Mutating a minibinder against Steroid Delta-isomerase

The target is Steroid Delta-isomerase from Polycladomyces.

Target sequence: MMKTAKPEAPEQLVQIQLEAYNHHDLELFLSVFSPYVMVYDHPCEPIMFGIDEMREHYTRLFEENPNIHAELIQRISMGPYVIDHERITGRNEGVLELIAIYEVRDRLIQQVWYVHLS

Starting binder sequence: SLERLRRRFRRFFRRRARFLESSGIEDRIRRRLIRFFRFLAKFLEDGDDIEEFIAFFRRKIPPIEPYLRYRGVSSSLVREIISAFRALIE

Modelled complex:
Amino acid sequence: MMKTAKPEAPEQLVQIQLEAYNHHDLELFLSVFSPYVMVYDHPCEPIMFGIDEMREHYTRLFEENPNIHAELIQRISMGPYVIDHERITGRNEGVLELIAIYEVRDRLIQQVWYVHLS
Amino acid sequence: SLERLRRRFRRFFRRRARFLESSGIEDRIRRRLIRFFRFLAKFLEDGDDIEEFIAFFRRKIPPIEPYLRYRGVSSSLVREIISAFRALIE
Repeated sequence: MMKTAKPEAPEQLVQIQLEAYNHHDLELFLSVFSPYVMVYDHPCEPIMFGIDEMREHYTRLFEENPNIHAELIQRISMGPYVIDHERITGRNEGVLELIAIYEVRDRLIQQVWYVHLS
Repeated sequence: SLERLRRRFRRFFRRRARFLESSGIEDRIRRRLIRFFRFLAKFLEDGDDIEEFIAFFRRKIPPIEPYLRYRGVSSSLVREIISAFRALIE
């Protein structure tokens, strides 16, 4: 019997969430995160605890910003970590540039750190 | 047992929420700690694997200490909060 499970590289999972983000596909976007994901603002400020808080936040984000779009400028992958430099446009508040650091384990994104460049 | 741990966590959250309101800690930090407590409680209520919860808990508590210190919470209050978290799983 052939082994049907194919491990997805961490950057493949992060790419799925980015593409889902840009289609405003909330359920696909959330599907690659652990239900117990933790999201931080760098250096150590926790801002979202678990998938329910992410659902609430991104529901509002997509409703309030129908043209929001995240452009991937550069990606670095190292083991379980993926680091994305993003430029986000279509926001009511204007252009946002940031670095998003993702930690992937058990084929799900477990933690996210946002570093704001300006 | 799992249900005993759930009862301990529910009691802990009630006590610490009341304590934090009287502590003088900044409102933003207090609200985040309360959200963190609720998240841990939800994890514990929804799960059925006590070892998974303990492993998760042990990984998530250490980052809380540097956050509190970064925000200027007094050392005595930080020690009290962290000690209380650690005692829950021992």

Every structure and every verdict on binding here is computed, not measured.

How does the binder's Y67N mutant fare compared with the starting design, the first incumbent?

Result: It is predicted to fare worse. The binder's Tyr67 rests against the target's Cys44, Glu45 and Pro46, and the mutant cannot be placed reliably. A short, polar asparagine probably cannot cover the surface that the ring does.

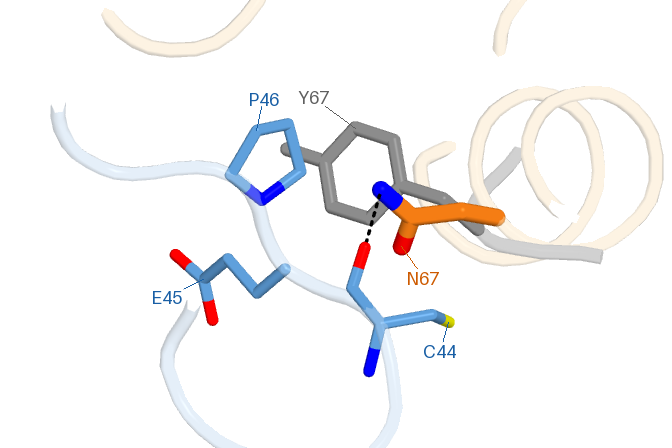
Y67N, with the old side chain in gray, the new one in orange, and the target's Cys44, Glu45 and Pro46 in blue. Each close-up shows one of several predicted models, with close polar atoms joined by dashes; the text follows the consensus of the predictions, so the two can differ.

Would R35L make the binder better?

Result: Probably not; predicted binding is far worse. The binder's Arg35 hydrogen-bonds to the target's Ile47 backbone, lies against its Phe49 and forms a salt bridge with its Glu53. The mutant's pose is uncertain, but a leucine side chain can supply neither polar interaction.

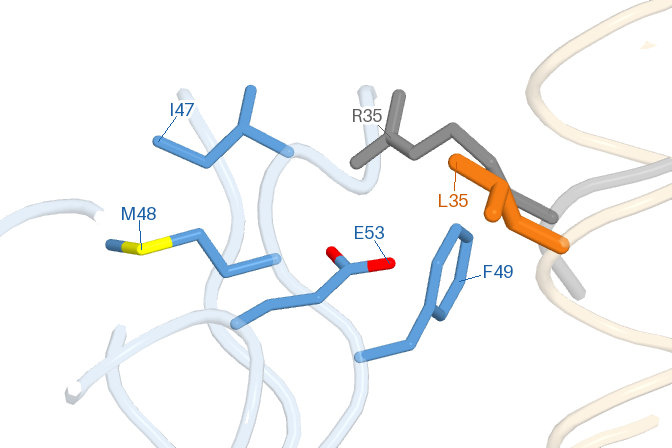
R35L laid onto the incumbent's pose, with the target's Ile47, Met48, Phe49 and Glu53.

Good or bad for binding: R71V?

Result: Bad, by prediction. The binder's Arg71 forms a salt bridge with the target's Glu45. Valine is short and uncharged, which may be why no dependable complex emerges.

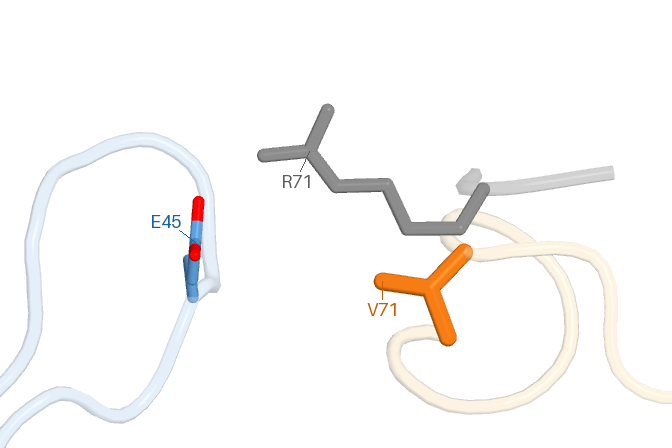
R71V beside the target's Glu45.

Does combining R35W and F43E raise, lower or preserve binding?

Result: It sharply lowers predicted binding, leaving the pose unresolved. Tryptophan cannot replace the binder's Arg35 in pairing with the target's Glu53, while glutamate puts a charge where the binder's Phe43 meets the target's Tyr36. Either mutation could be responsible.

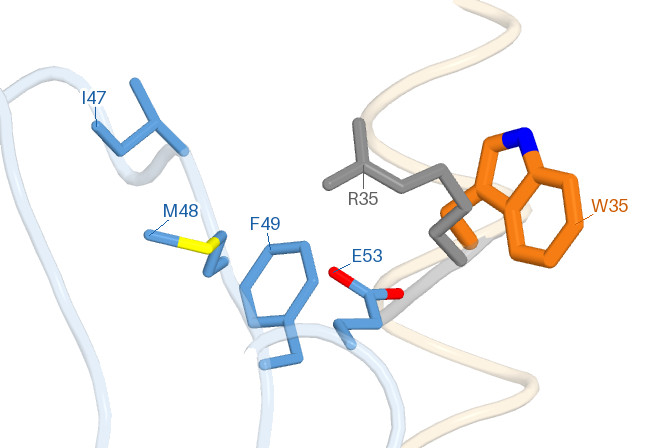
R35W laid onto the incumbent's pose, near the target's Ile47, Met48, Phe49 and Glu53.

How does the mutant with K42H and F56Y compare with the incumbent?

Result: It is predicted to fare far worse. The binder's Lys42 only grazes the target's Asp52, and the binder's Phe56 leans on the target's Tyr36. Losing a charge or accommodating a new hydroxyl might be costly, but with two mutations and no trustworthy pose, the cause stays open.

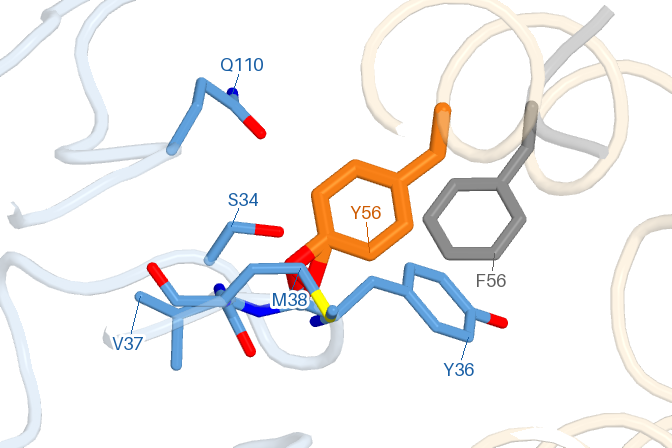
F56Y among the target's Ser34, Tyr36, Val37, Met38 and Gln110.

Would R32K together with F39N improve the binder?

Result: Probably not; it looks worse in the prediction, with no settled placement. The binder's Arg32 pairs with the target's Glu45 and hydrogen-bonds to its Pro46 backbone. The binder's Phe39 covers the target's Tyr36, Met38, Phe49 and Gly50. Lysine keeps the charge whereas asparagine gives up a broad nonpolar face, though this mutant cannot separate their effects.

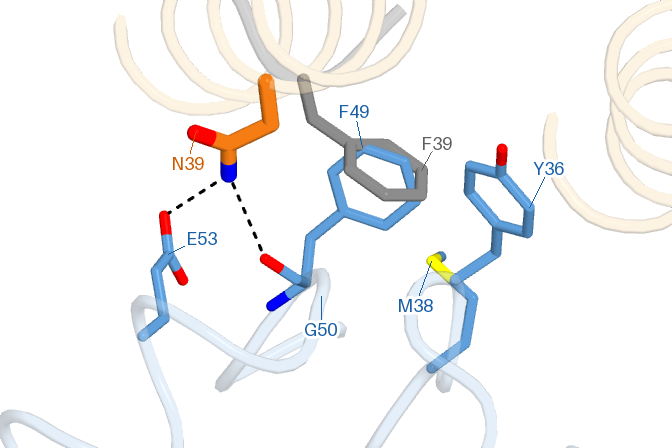
F39N with the target's Tyr36, Met38, Phe49, Gly50 and Glu53.

Good or bad for binding: R35M with R59A?

Result: Bad, as modelled, and the binder's position is uncertain. Alanine removes a positive charge near the target's Arg105, which ought to ease repulsion. Methionine, however, cannot reproduce arginine's polar links to the target's Ile47 and Glu53, a loss that may outweigh any relief.

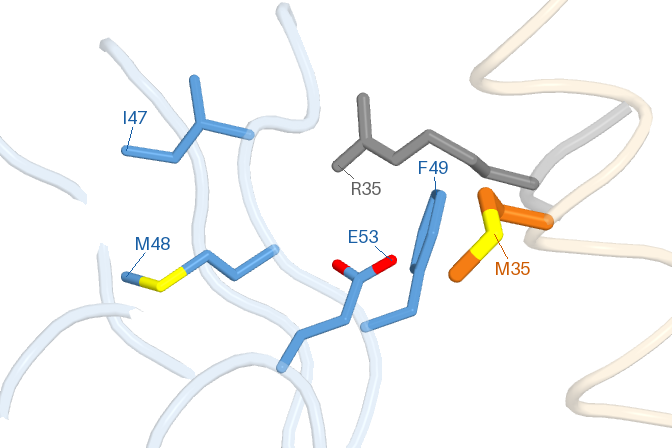
R35M near the target's Ile47, Met48, Phe49 and Glu53.

Do R32F and F39R together raise, lower or preserve binding?

Result: They lower predicted binding, and the mutant finds no clear footing. Phenylalanine cannot keep the salt bridge from the binder's Arg32 to the target's Glu45, and arginine brings a charge to the largely nonpolar patch under the binder's Phe39. Either mismatch could explain the decline.

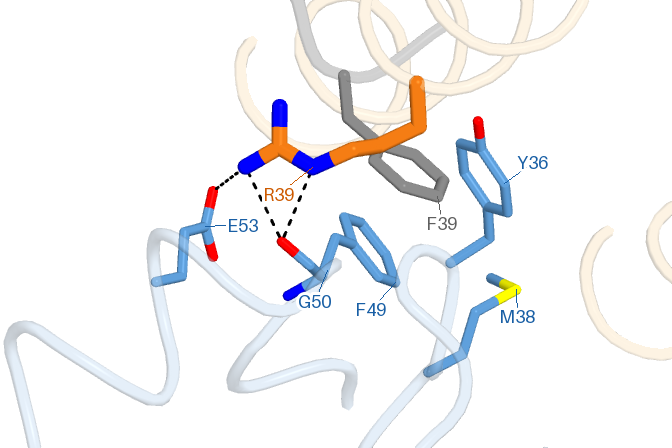
F39R with the target's Tyr36, Met38, Phe49, Gly50 and Glu53.

How does the mutant with K42E and R59H fare against the incumbent?

Result: It is predicted to fare far worse, and no convincing pose remains. Histidine should lessen repulsion from the target's Arg105, but glutamate replaces a lysine at the edge of the target's Asp52. Bringing two acids together is a plausible penalty, though it is not tested alone.

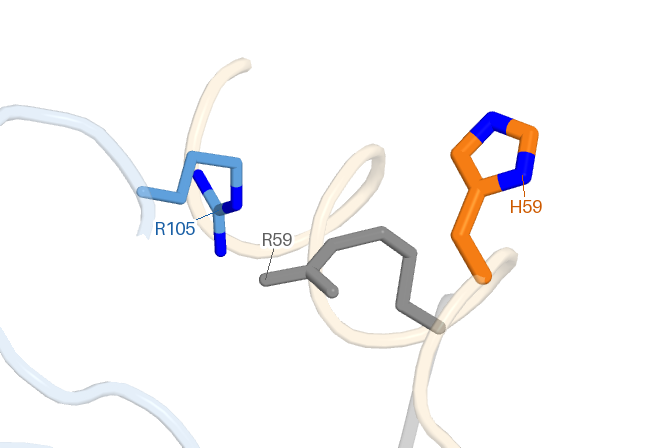
R59H beside the target's Arg105.

Would P63A make the binder better?

Result: Probably, yes; predicted binding improves, and this mutant becomes the incumbent. Neither the proline nor the alanine touches the target consistently at this stage, so direct contacts do not explain the gain. The position lies in the binder's third helix, which alanine may steady by restoring a backbone hydrogen bond that proline cannot donate.

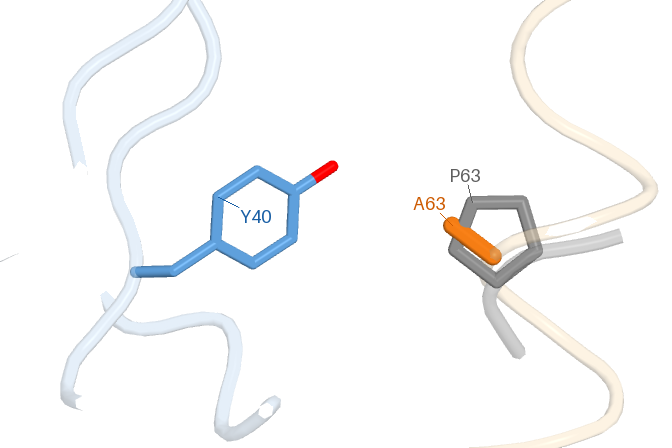
P63A near the target's Tyr40.

Good or bad for binding: K42M with R59N?

Result: Very bad, by prediction, with the pose in doubt. In the incumbent, the binder's Lys42 now forms a salt bridge with the target's Asp52, which methionine cannot do. Asparagine removes the like charge near the target's Arg105. Every mutant that replaces Lys42 fares far worse, suggesting that its charge matters, but each carries a second mutation.

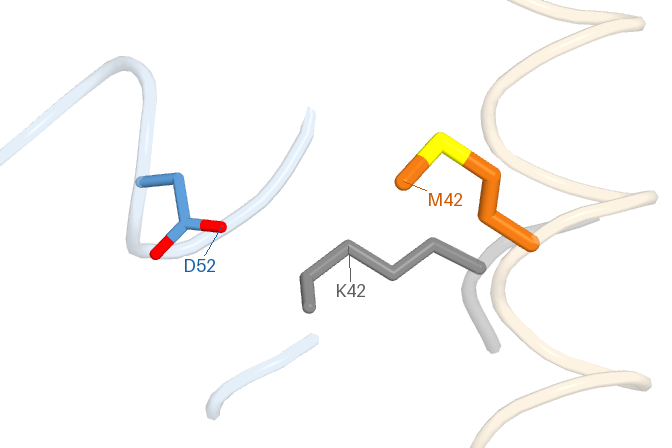
K42M beside the target's Asp52.

Does R32K on its own raise, lower or preserve binding?

Result: It raises predicted binding and joins P63A in the incumbent. Lysine keeps the salt bridge to the target's Glu45 and the hydrogen bond to its Pro46 backbone, while its nonpolar contact shifts from Glu45 to the target's Pro46 and Phe49. The slimmer side chain may fit better there. Elsewhere, the binder's Pro66 takes over from Tyr67 against the target's Cys44, and the binder's Lys60 loses a hydrogen bond to the target's Gln111. In hindsight, F39N is the likelier culprit in the earlier pairing with R32K.

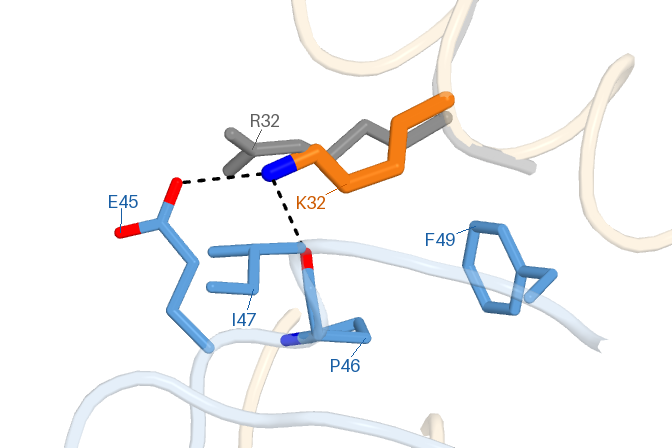
R32K with the target's Glu45, Pro46, Ile47 and Phe49.

How does the R59I mutant compare with the incumbent?

Result: It is predicted to fare about equally and is not kept. The binder's Arg59 sits close to the target's Arg105, whereas isoleucine makes no lasting contact with the target. Merely removing the like charge seems to gain little.

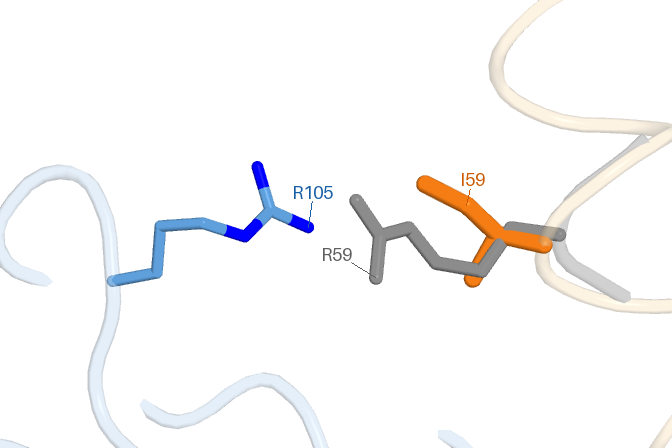
R59I near the target's Arg105.

Would R59E together with P66D improve the binder?

Result: Probably, yes; predicted binding is far better, and both mutations enter the incumbent. The binder's Glu59 turns the repulsion from the target's Arg105 into a salt bridge, while Asp66 rests on the target's Cys44 as the proline does. The binder's Lys60 regains its hydrogen bond to the target's Gln111, though it also comes near Arg105. The charge reversal is an appealing explanation, but removing another helical proline may help too, and neither mutation is tested alone.

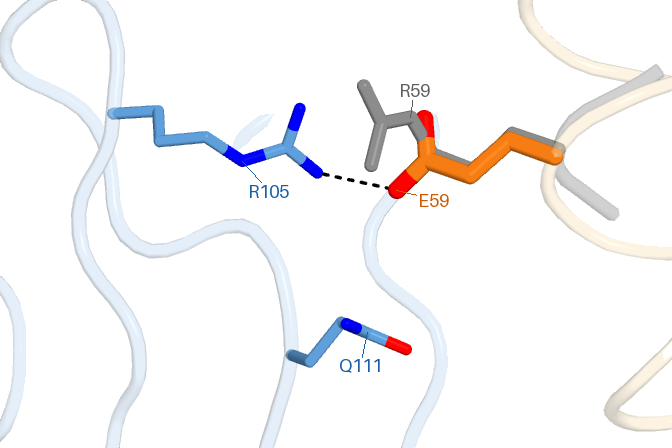
R59E with the target's Arg105 and Gln111.

Good or bad for binding: Y67I?

Result: Very bad, as modelled. The binder's Tyr67 lies across the target's Glu45 and Pro46, whereas isoleucine meets Cys44 and Pro46. Further along the same helix, the binder's Phe56, Glu59 and Lys60 lose their respective contacts with the target's Tyr36, Arg105 and Met38. Trading a flat ring for a branched side chain may unseat that helix.

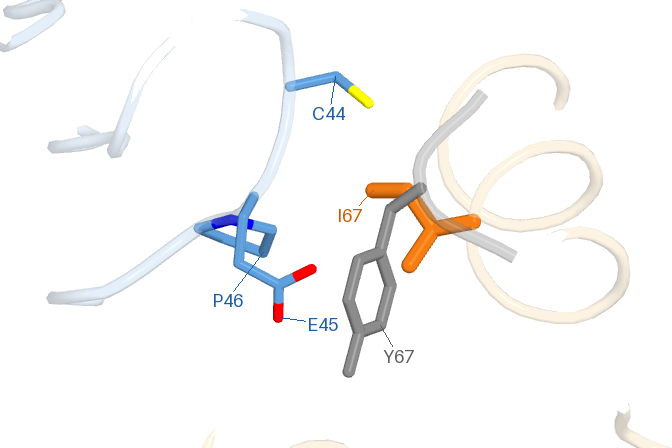
Y67I with the target's Cys44, Glu45 and Pro46.

Does F43I raise, lower or preserve binding?

Result: It roughly preserves predicted binding, so the incumbent stands. Isoleucine touches the target's Tyr36, as the binder's Phe43 does, and the binder's Lys60 is no longer close to the target's Arg105. Nonpolar bulk appears to be enough at this position, with or without a ring.

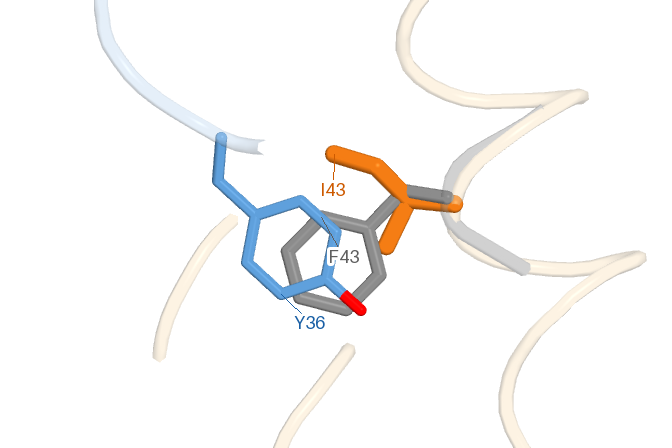
F43I beside the target's Tyr36.

How does the I89V mutant fare against the incumbent?

Result: It fares about equally in the prediction and is not carried forward. The position is in the binder's fourth helix, where neither side chain has a stable contact with the target, which probably explains why the small trim makes little difference.

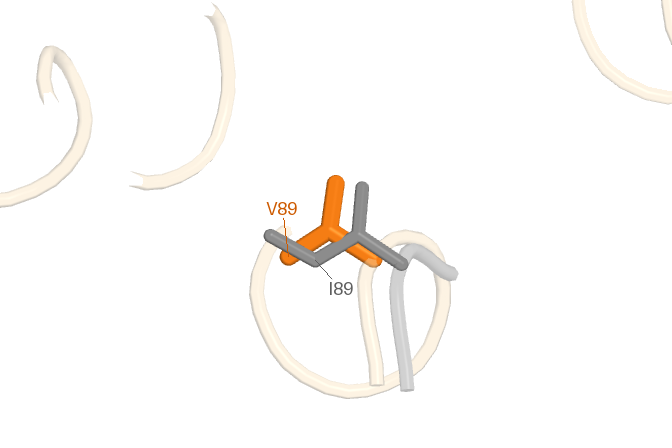
I89V, with no target residue near enough to draw.

Would Y67F make the binder better?

Result: Probably not; predicted binding looks unchanged, and the binder keeps Tyr67. Phenylalanine covers the target's Glu45 and Pro46 just as tyrosine does. Together with the losses for asparagine and isoleucine, this suggests that the ring matters and the hydroxyl is dispensable.

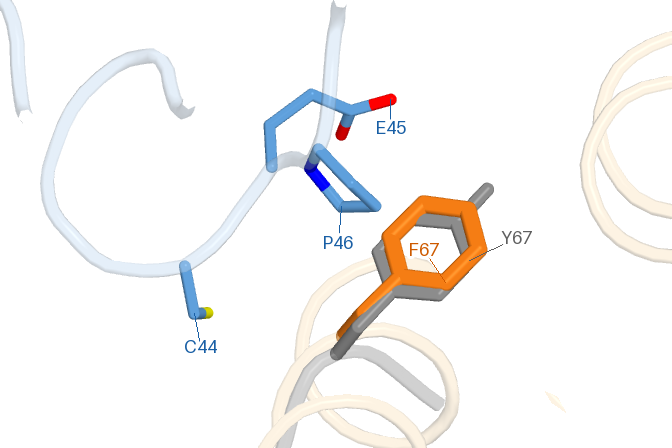
Y67F with the target's Cys44, Glu45 and Pro46.

The best design overall carries R32K, R59E, P63A and P66D. It is predicted to bind far better than the starting design, and its interface is modelled with confidence.

Final binder sequence: SLERLRRRFRRFFRRRARFLESSGIEDRIRRKLIRFFRFLAKFLEDGDDIEEFIAFFREKIPAIEDYLRYRGVSSSLVREIISAFRALIE

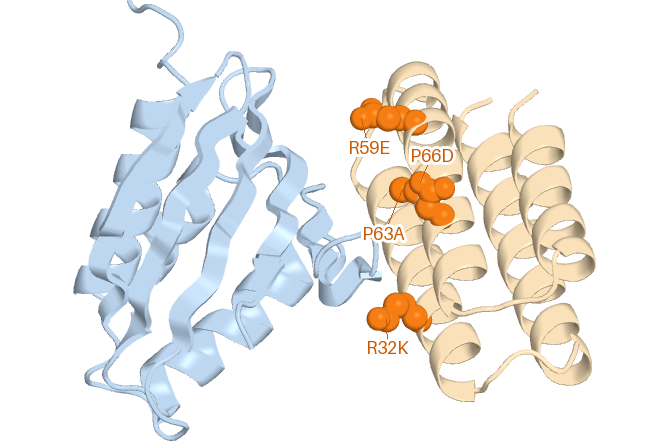
The final complex, with the target in pale blue, the binder in pale orange and the side chains that differ from the start as orange spheres.

What does this target want from a binder?

The predictions favor two helices that combine a nonpolar center with well-matched charges. The binder's Phe39 covers the target's Tyr36, Met38, Phe49 and Gly50, supported by the binder's Phe36 against Phe49 and by its Phe43 and Phe56 against Tyr36. Isoleucine serves about as well at binder position 43, but position 67 appears to need an aromatic ring over the target's Glu45 and Pro46.

They also favor positive side chains facing the target's acids: the binder's Lys32 and Arg71 at Glu45, Arg35 at Glu53, and Lys42 at Asp52. Lys32 and Arg35 hydrogen-bond to the target's backbone as well, and lysine outperforms arginine at position 32. Opposite the target's Arg105, the favored binder has Glu59, introduced together with Asp66. Alanine is preferred to proline at binder position 63, where it rests on the target's Tyr40 in the final model.

The predictions argue against giving up the binder's Arg35, Arg71 or the ring at position 67. Less certainly, because the evidence comes from double mutants, they also discourage replacing Lys42, putting polar or charged side chains at positions 39 and 43, and adding a hydroxyl to Phe56.